Biochemist: The target is a Lactococcus phage envelope protein: MKLLNNLKNAMSKSEKVRPKIGGFPYLAECLREEGFTKNTWYLPSGDSFYFTKEGSLVIPGKPLIEDITTYPPYSEEKLISALRTDQSGETTFLEFLMNTWKSGIVKYEVNFIERYIIYYGADGETYKETYPAVEIN

The starting minibinder is: DPSSRMDSIAANLIIQYLQLLAEKNPKFRKLYEKVLEKAEKYPANEFGDAIKELLEEYSEEDDGDEDTEDIKEFLEAFKEAQ

The two are predicted to dock like this:
């Protein structure tokens, strides 16, 4: 079994089919088609975990933000503000990551089967968003 | 567009994949560093166009390395994403 090949296939196919804006559902569906059920990403370390029914693929990360030895208090209001600001194009990608850290988020998890993302605070706080099903041809 | 709020999630997955490819073939470490520089300057929905310019430089490099072919395959798909 070569989970890395499955990941390569999903990434290459996704780049051929996803629109520039609103493309995440297409990438997620390509990953689901290759057998991935979930991805969990940890903000402090940058570690990425892909899951399948038969095992996991780990991409050891590098921290993308600094000063991560302590975690900020969770604030759903700040998280929603960060998400909306980023959606409007007002933050760069790294500013978005920094703003989610400042909102008290330590990891997020995408479920490719149920089509949601959950943002996690350090004390078990959660915030959930869903994304639509799409068709890949 | 509600689905556009997840453009940064897609960008993050792509960056992690590029990081993996750069770790497998150190000659692409500089490319990965430049991708991170673009991540510092652009929102997620403009990120792809900025990366296309960088990645076109690598389309000229062909040394028969299998990891190089993986990068080229991804680059070609990325270019087609418009």

Structural biologist: All structures and effects on binding here are computed, not measured.

Biochemist: In the binder, Gln19 hydrogen-bonds to the backbone of target Pro60, and Tyr42 pairs backbones with target Phe93. Is Q19P/Y42F predicted to bind more strongly?

Structural biologist: No, far more weakly, so the starting design remains the running best. No reliable binding mode emerges. Proline probably disrupts helix 1, though the two replacements aren't separated.

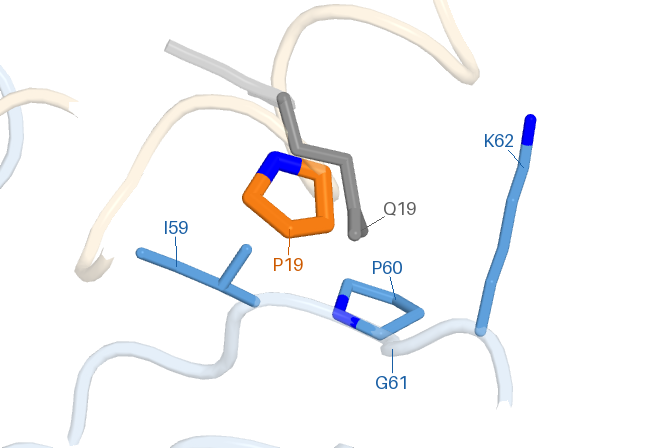
Q19P overlaid on the earlier pose near target Pro60, with the old side chain gray, the new one orange and target residues blue. In every panel, a dashed line is a polar contact in that particular model; the text follows the consensus of the predictions, so the two can differ.

Biochemist: Consider S8D/Y17T/A81P. Ser8 hydrogen-bonds to target Asp86, Tyr17 lies against target Leu7, Lys8 and Met11, and Ala81 pairs backbones with target Glu15. Does this raise, lower or preserve binding?

Structural biologist: It sharply lowers predicted binding. Asp8 puts a negative charge beside target Asp86, Thr17 keeps only target Met11, and Pro81 loses contact. Repulsion and lost packing may both contribute.

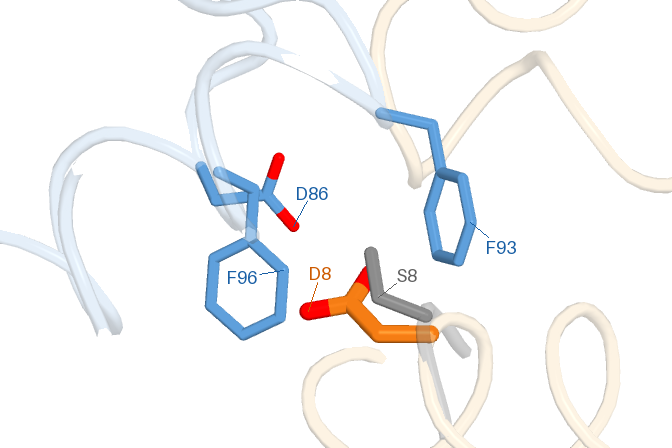
S8D with target Asp86, Phe93 and Phe96.

Biochemist: Ser3 touches target Pro132, Arg5 forms a salt bridge with target Glu129, and Phe74 rests on target Met11 and Glu15. Is binding preserved, improved or reduced following S3K/R5H/F74M?

Structural biologist: Preserved, by prediction. Lys3 and Met74 make no lasting contact, but His5 hydrogen-bonds to target Tyr119 and Glu129, perhaps compensating.

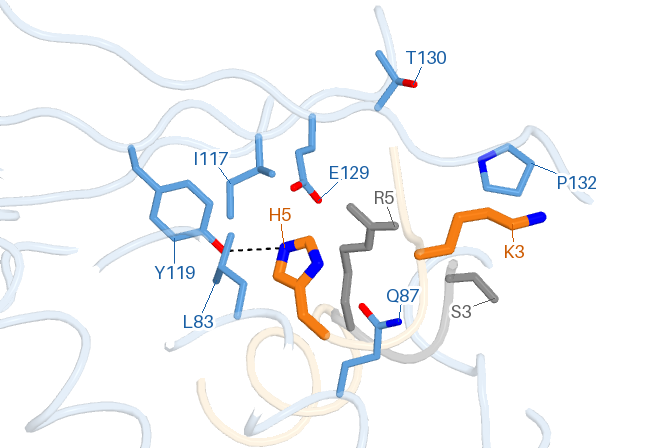
R5H and S3K with target Tyr119, Glu129 and Pro132.

Biochemist: I'm worried D1F/N12Y/Q19L might wreck binding. Asp1's backbone bonds to target Gln87, and Gln19 to target Pro60. Asn12 nestles against target Trp41 and Phe93 while hydrogen-bonding to Tyr108. Should I worry?

Structural biologist: Yes, binding is predicted to worsen greatly, with no dependable placement of the binder. Tyrosine may be too bulky for Asn12's niche, but the other replacements could share the blame.

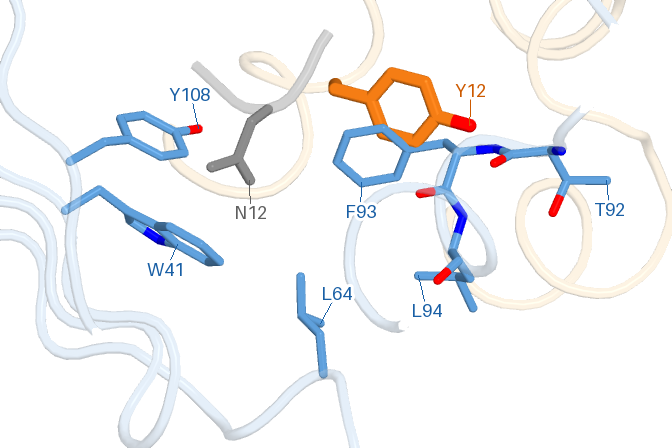
N12Y overlaid on the earlier pose near target Trp41, Phe93 and Tyr108.

Biochemist: Glu40 contacts target Thr92 and Leu94, Gly48 has no steady partner, and Phe74 meets target Met11 and Glu15. Would swapping the running best for E40Q/G48R/F74Y improve binding?

Structural biologist: Yes, a predicted improvement, and this becomes the running best. Gln40 keeps the same contacts. Arg48 forms a salt bridge with target Glu15 and bonds to the backbones of Glu15 and Arg18, despite the latter's like charge. Tyr74 adds target Ser12. A fuller grip on this target helix is the likely reason.

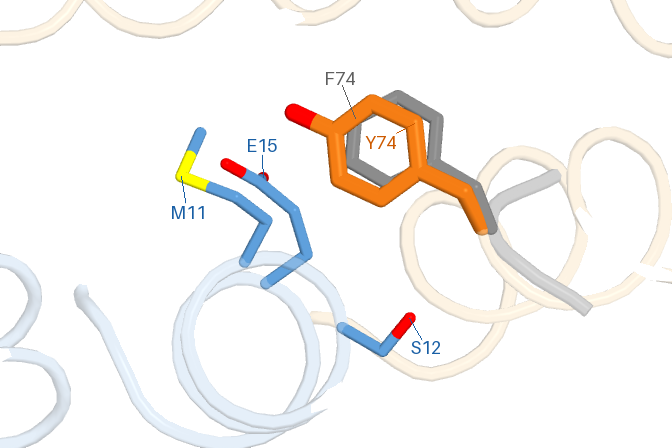
F74Y with target Met11, Ser12 and Glu15.

Biochemist: Asp1's backbone bonds to target Gln87, and Tyr17 covers target Leu7, Lys8 and Met11. Is the D1E/Y17L mutant predicted to bind more strongly?

Structural biologist: No, more weakly. Glu1 has no stable contact, and Leu17 misses target Lys8. The aromatic ring may span that surface better.

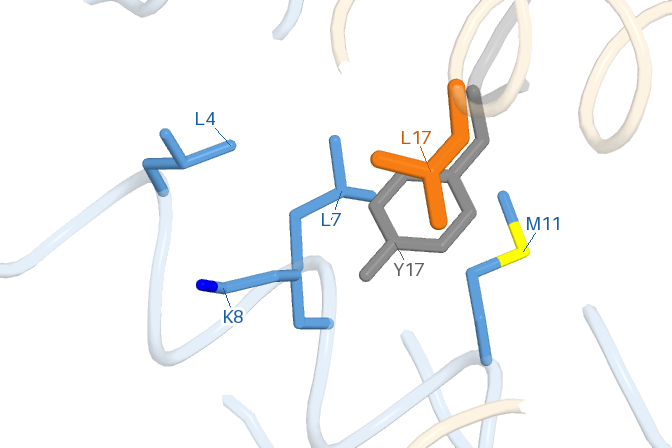
Y17L with target Leu7, Lys8 and Met11.

Biochemist: Consider D7K/N12D/A77G. Asp7 bonds to the backbone of target Gly22, Asn12 bonds to target Tyr108, and Ala77 touches target Ser12 and Lys16. Does binding rise, fall or hold?

Structural biologist: It is predicted to fall steeply, and the binder shifts. Lys7 meets target Ile21 instead, Asp12 loses its hydrogen bond, and Gly77 hardly reaches the target. Placing a charge against target Trp41 and Phe93 could be one cost.

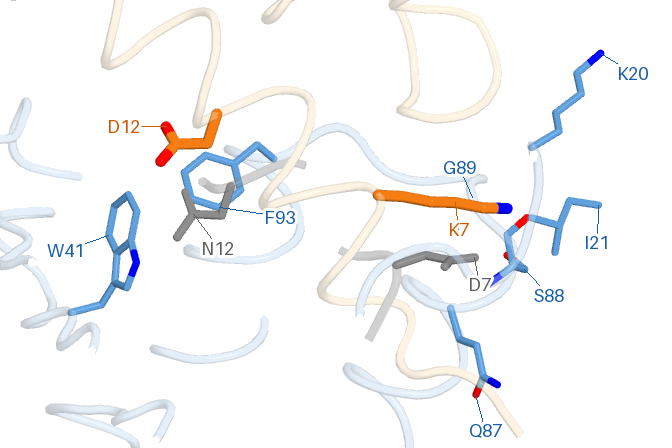
D7K and N12D with target Ile21, Trp41 and Phe93.

Biochemist: Arg5 lies against target Arg84 and Gln87, Ala10 against target Phe24, and Leu13 against target Leu27. Is binding preserved, improved or reduced following R5K/A10I/L13M?

Structural biologist: Preserved, in the prediction. Lys5 keeps target Gln87, Ile10 adds target Arg18 and Leu27, and Met13 extends to target Leu31 and Phe112. Hydrogen bonds lost at the binder's N-terminus may offset the extra packing.

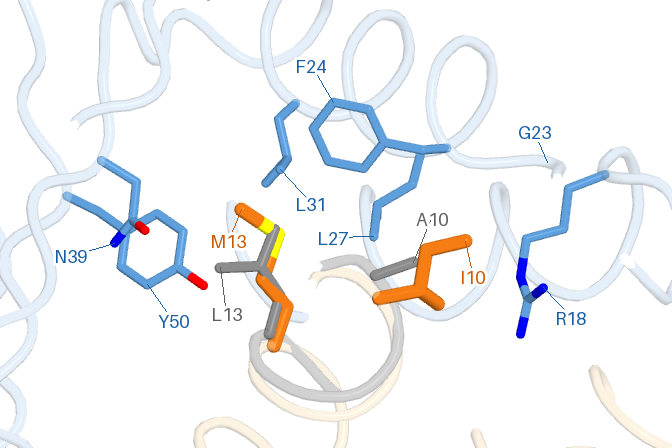
L13M and A10I with target Arg18, Phe24, Leu27 and Leu31.

Biochemist: Leu20 sits on target Ile59, while Asn45 grazes target loops around Ile21 and Gly89. Should I worry about L20K/N45F?

Structural biologist: No, predicted binding is about unchanged. Lys20 keeps that contact and bonds to the backbone of target Val58, while Phe45 settles on both loops. Lysine's hydrocarbon stem probably stands in for leucine.

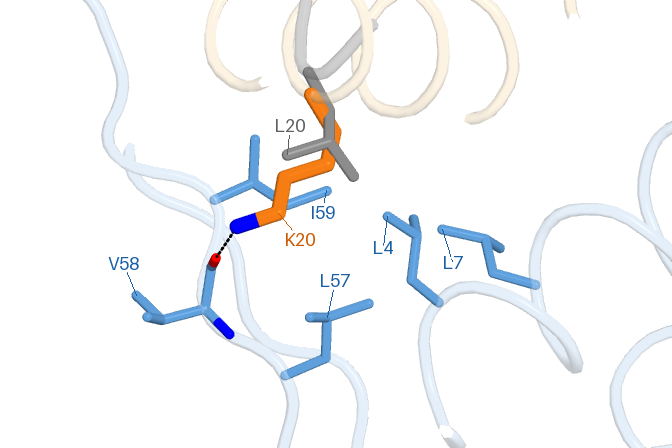
L20K with target Val58 and Ile59.

Biochemist: Glu23 only brushes target Pro60, as Glu80 does target Lys16. Briefly, what is the expected effect of E23L/E80D?

Structural biologist: Essentially none is expected. Leu23 stays marginal, and Asp80 leans on target Lys16. Both positions seem peripheral.

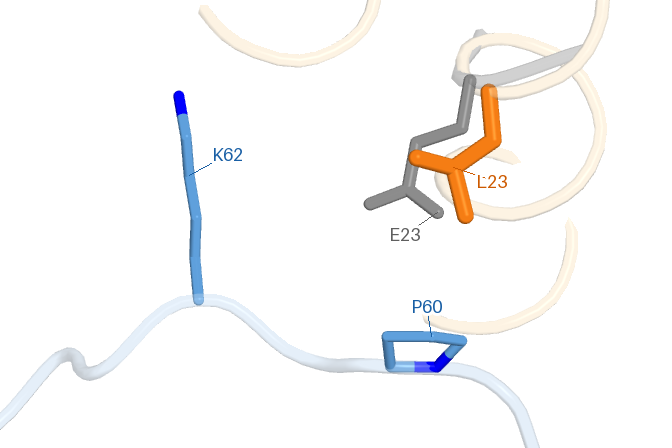
E23L with target Pro60 and Lys62.

Biochemist: Met6 fits among target Phe24, Ile117 and Glu129 through Tyr131. Ala10 touches target Phe24, and Lys24 target Leu4. Would M6Y/A10I/K24E improve on the running best?

Structural biologist: No, it's predicted to be a lateral change. Tyr6 trades target Thr130 and Tyr131 for a hydrogen bond to Glu129, Ile10 packs more widely, and Glu24 pairs with target Lys8. N-terminal bonds to target Gln87 disappear, so gains and losses may cancel.

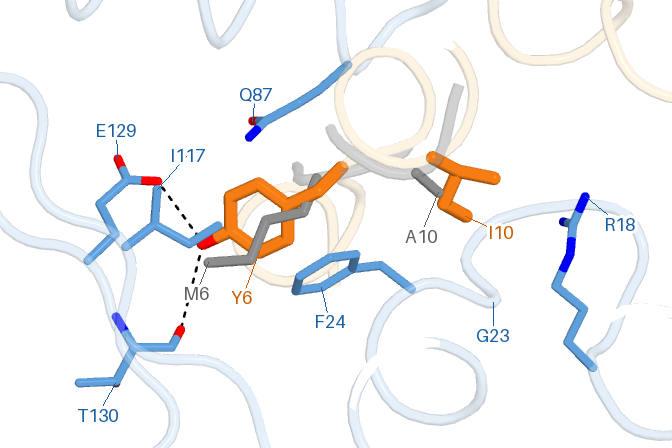
M6Y and A10I with target Phe24, Ile117 and Glu129.

Biochemist: Ser3 touches target Gly22, and Gln16 rests against target Trp41. Is S3D/Q16Y predicted to bind more strongly?

Structural biologist: No, much more weakly. No trustworthy complex emerges, so contacts can't explain it. Tyrosine might crowd the target's strands.

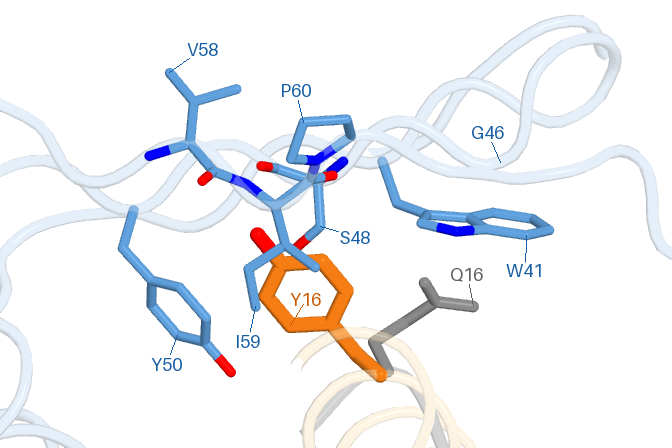
Q16Y overlaid on the earlier pose near target Trp41, Ser48 and Tyr50.

Biochemist: Consider R5V/P43S/N45Y. Arg5 contacts target Arg84 and Gln87, and Pro43 touches target Gly89, which Asn45 skims. Does this raise, lower or preserve binding?

Structural biologist: It preserves predicted binding. Val5 meets target Leu83 and Gln87, Ser43 keeps target Gly89, and Tyr45 bonds to the backbone of target Gln87. These sites appear tolerant.

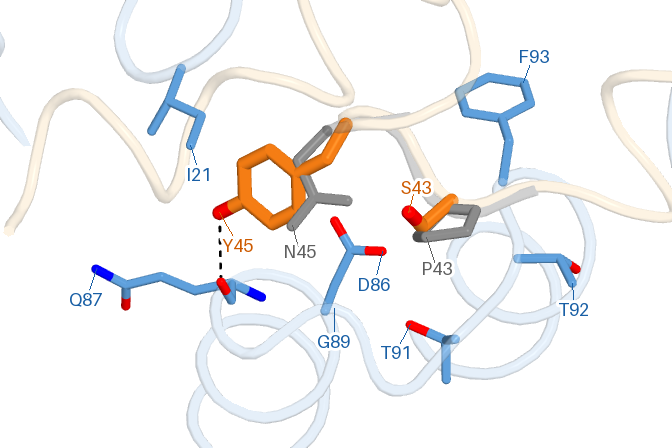
N45Y and P43S with target Ile21, Gln87 and Gly89.

Biochemist: Ala11 touches target Phe93, Ile14 scarcely reaches the target, and Tyr74 covers target Met11, Ser12 and Glu15. Is binding preserved, improved or reduced following A11F/I14N/Y74S?

Structural biologist: Reduced, by prediction. Phe11 keeps the same partner and Asn14 bonds to target Arg18, but Ser74 loses contact. Removing that ring may hurt, as may making position 14 polar.

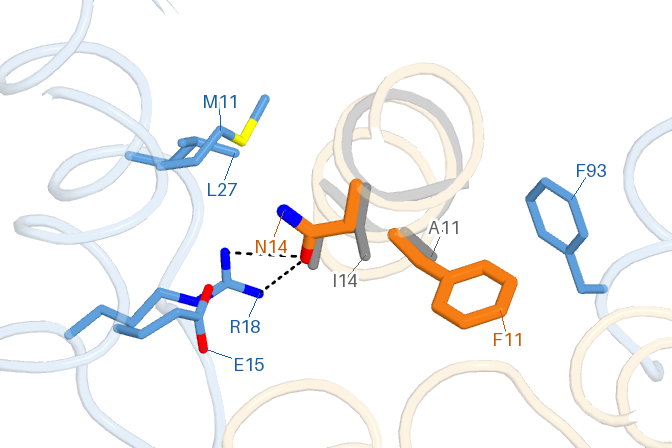
I14N and A11F with target Arg18 and Phe93.

Biochemist: Ala44 has no regular target contact, and Asn45 only skims target Lys20, Ile21, Gln87 and Gly89. Should I fear that A44K/N45R wrecks binding?

Structural biologist: No, it is predicted to enhance binding, and becomes the running best. Lys44 forms a salt bridge with target Asp86 and hydrogen bonds with target Gly89, Thr91 and Thr92. Arg45 bridges to target Glu90 and pairs backbones with Gly89. The positive charges plausibly suit this acidic patch, helping the backbones meet.

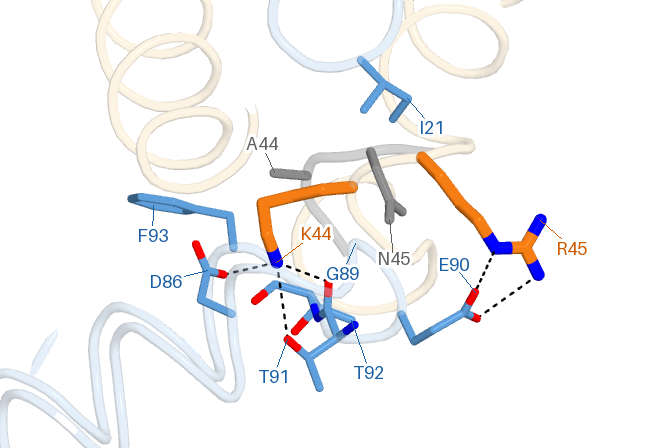
A44K and N45R with target Asp86, Gly89, Glu90 and Thr91.

Biochemist: Gln40 now touches target Leu94, Pro43 target Glu90 and Thr91, and Ala81 target Lys16. In short, what should I expect from Q40S/P43K/A81L?

Structural biologist: It is expected to diminish binding. Ser40 keeps its contact and Lys43 bridges to target Glu90, but Leu81 makes little contact, and binder Lys44 and Arg45 lose their backbone bonds to target Gly89. Proline may have held the binder's loop in shape.

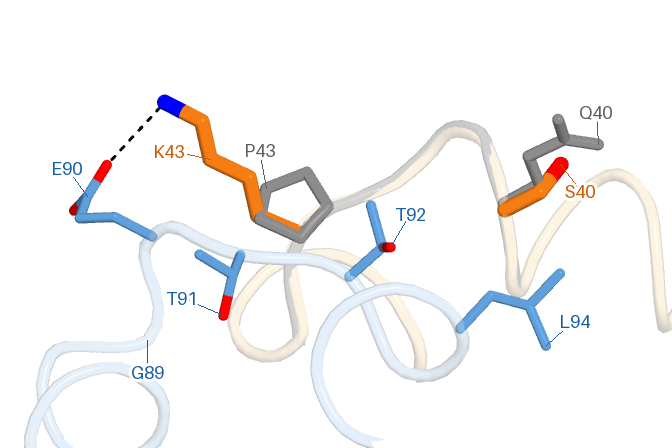
P43K and Q40S with target Gly89, Glu90 and Leu94.

Biochemist: Which design is best overall?

Structural biologist: The one carrying E40Q/A44K/N45R/G48R/F74Y, predicted to bind far better than the start, with a confidently modelled interface: DPSSRMDSIAANLIIQYLQLLAEKNPKFRKLYEKVLEKAQKYPKREFRDAIKELLEEYSEEDDGDEDTEDIKEYLEAFKEAQ

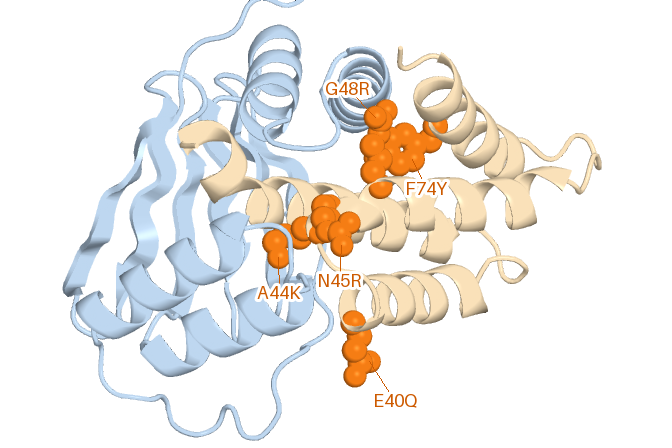
The whole final complex, with the target pale blue, the binder pale orange and the changed side chains as orange spheres.

Biochemist: What does this target want from a binder?

Structural biologist: The predictions favor a first helix with hydrophobic Met6 and Ile9 against target Phe24 and Ile117. They also favor neutral hydrogen-bonding side chains at binder positions 8, 12, 16 and 19, and aromatic rings at 17 and 74 around target Met11.

Around that core, they favor positive charges at binder positions 44, 45 and 48, facing target Asp86, Glu90 and Glu15, with binder Pro43 retained. Binder positions 5, 10, 13, 20 and 23 tolerate some variety.

They disfavor mutants with proline within helix 1, acids at 8 or 12, tyrosine at 12 or 16, or smaller side chains at 17. Each of those comes with other replacements, so individual blame remains an inference.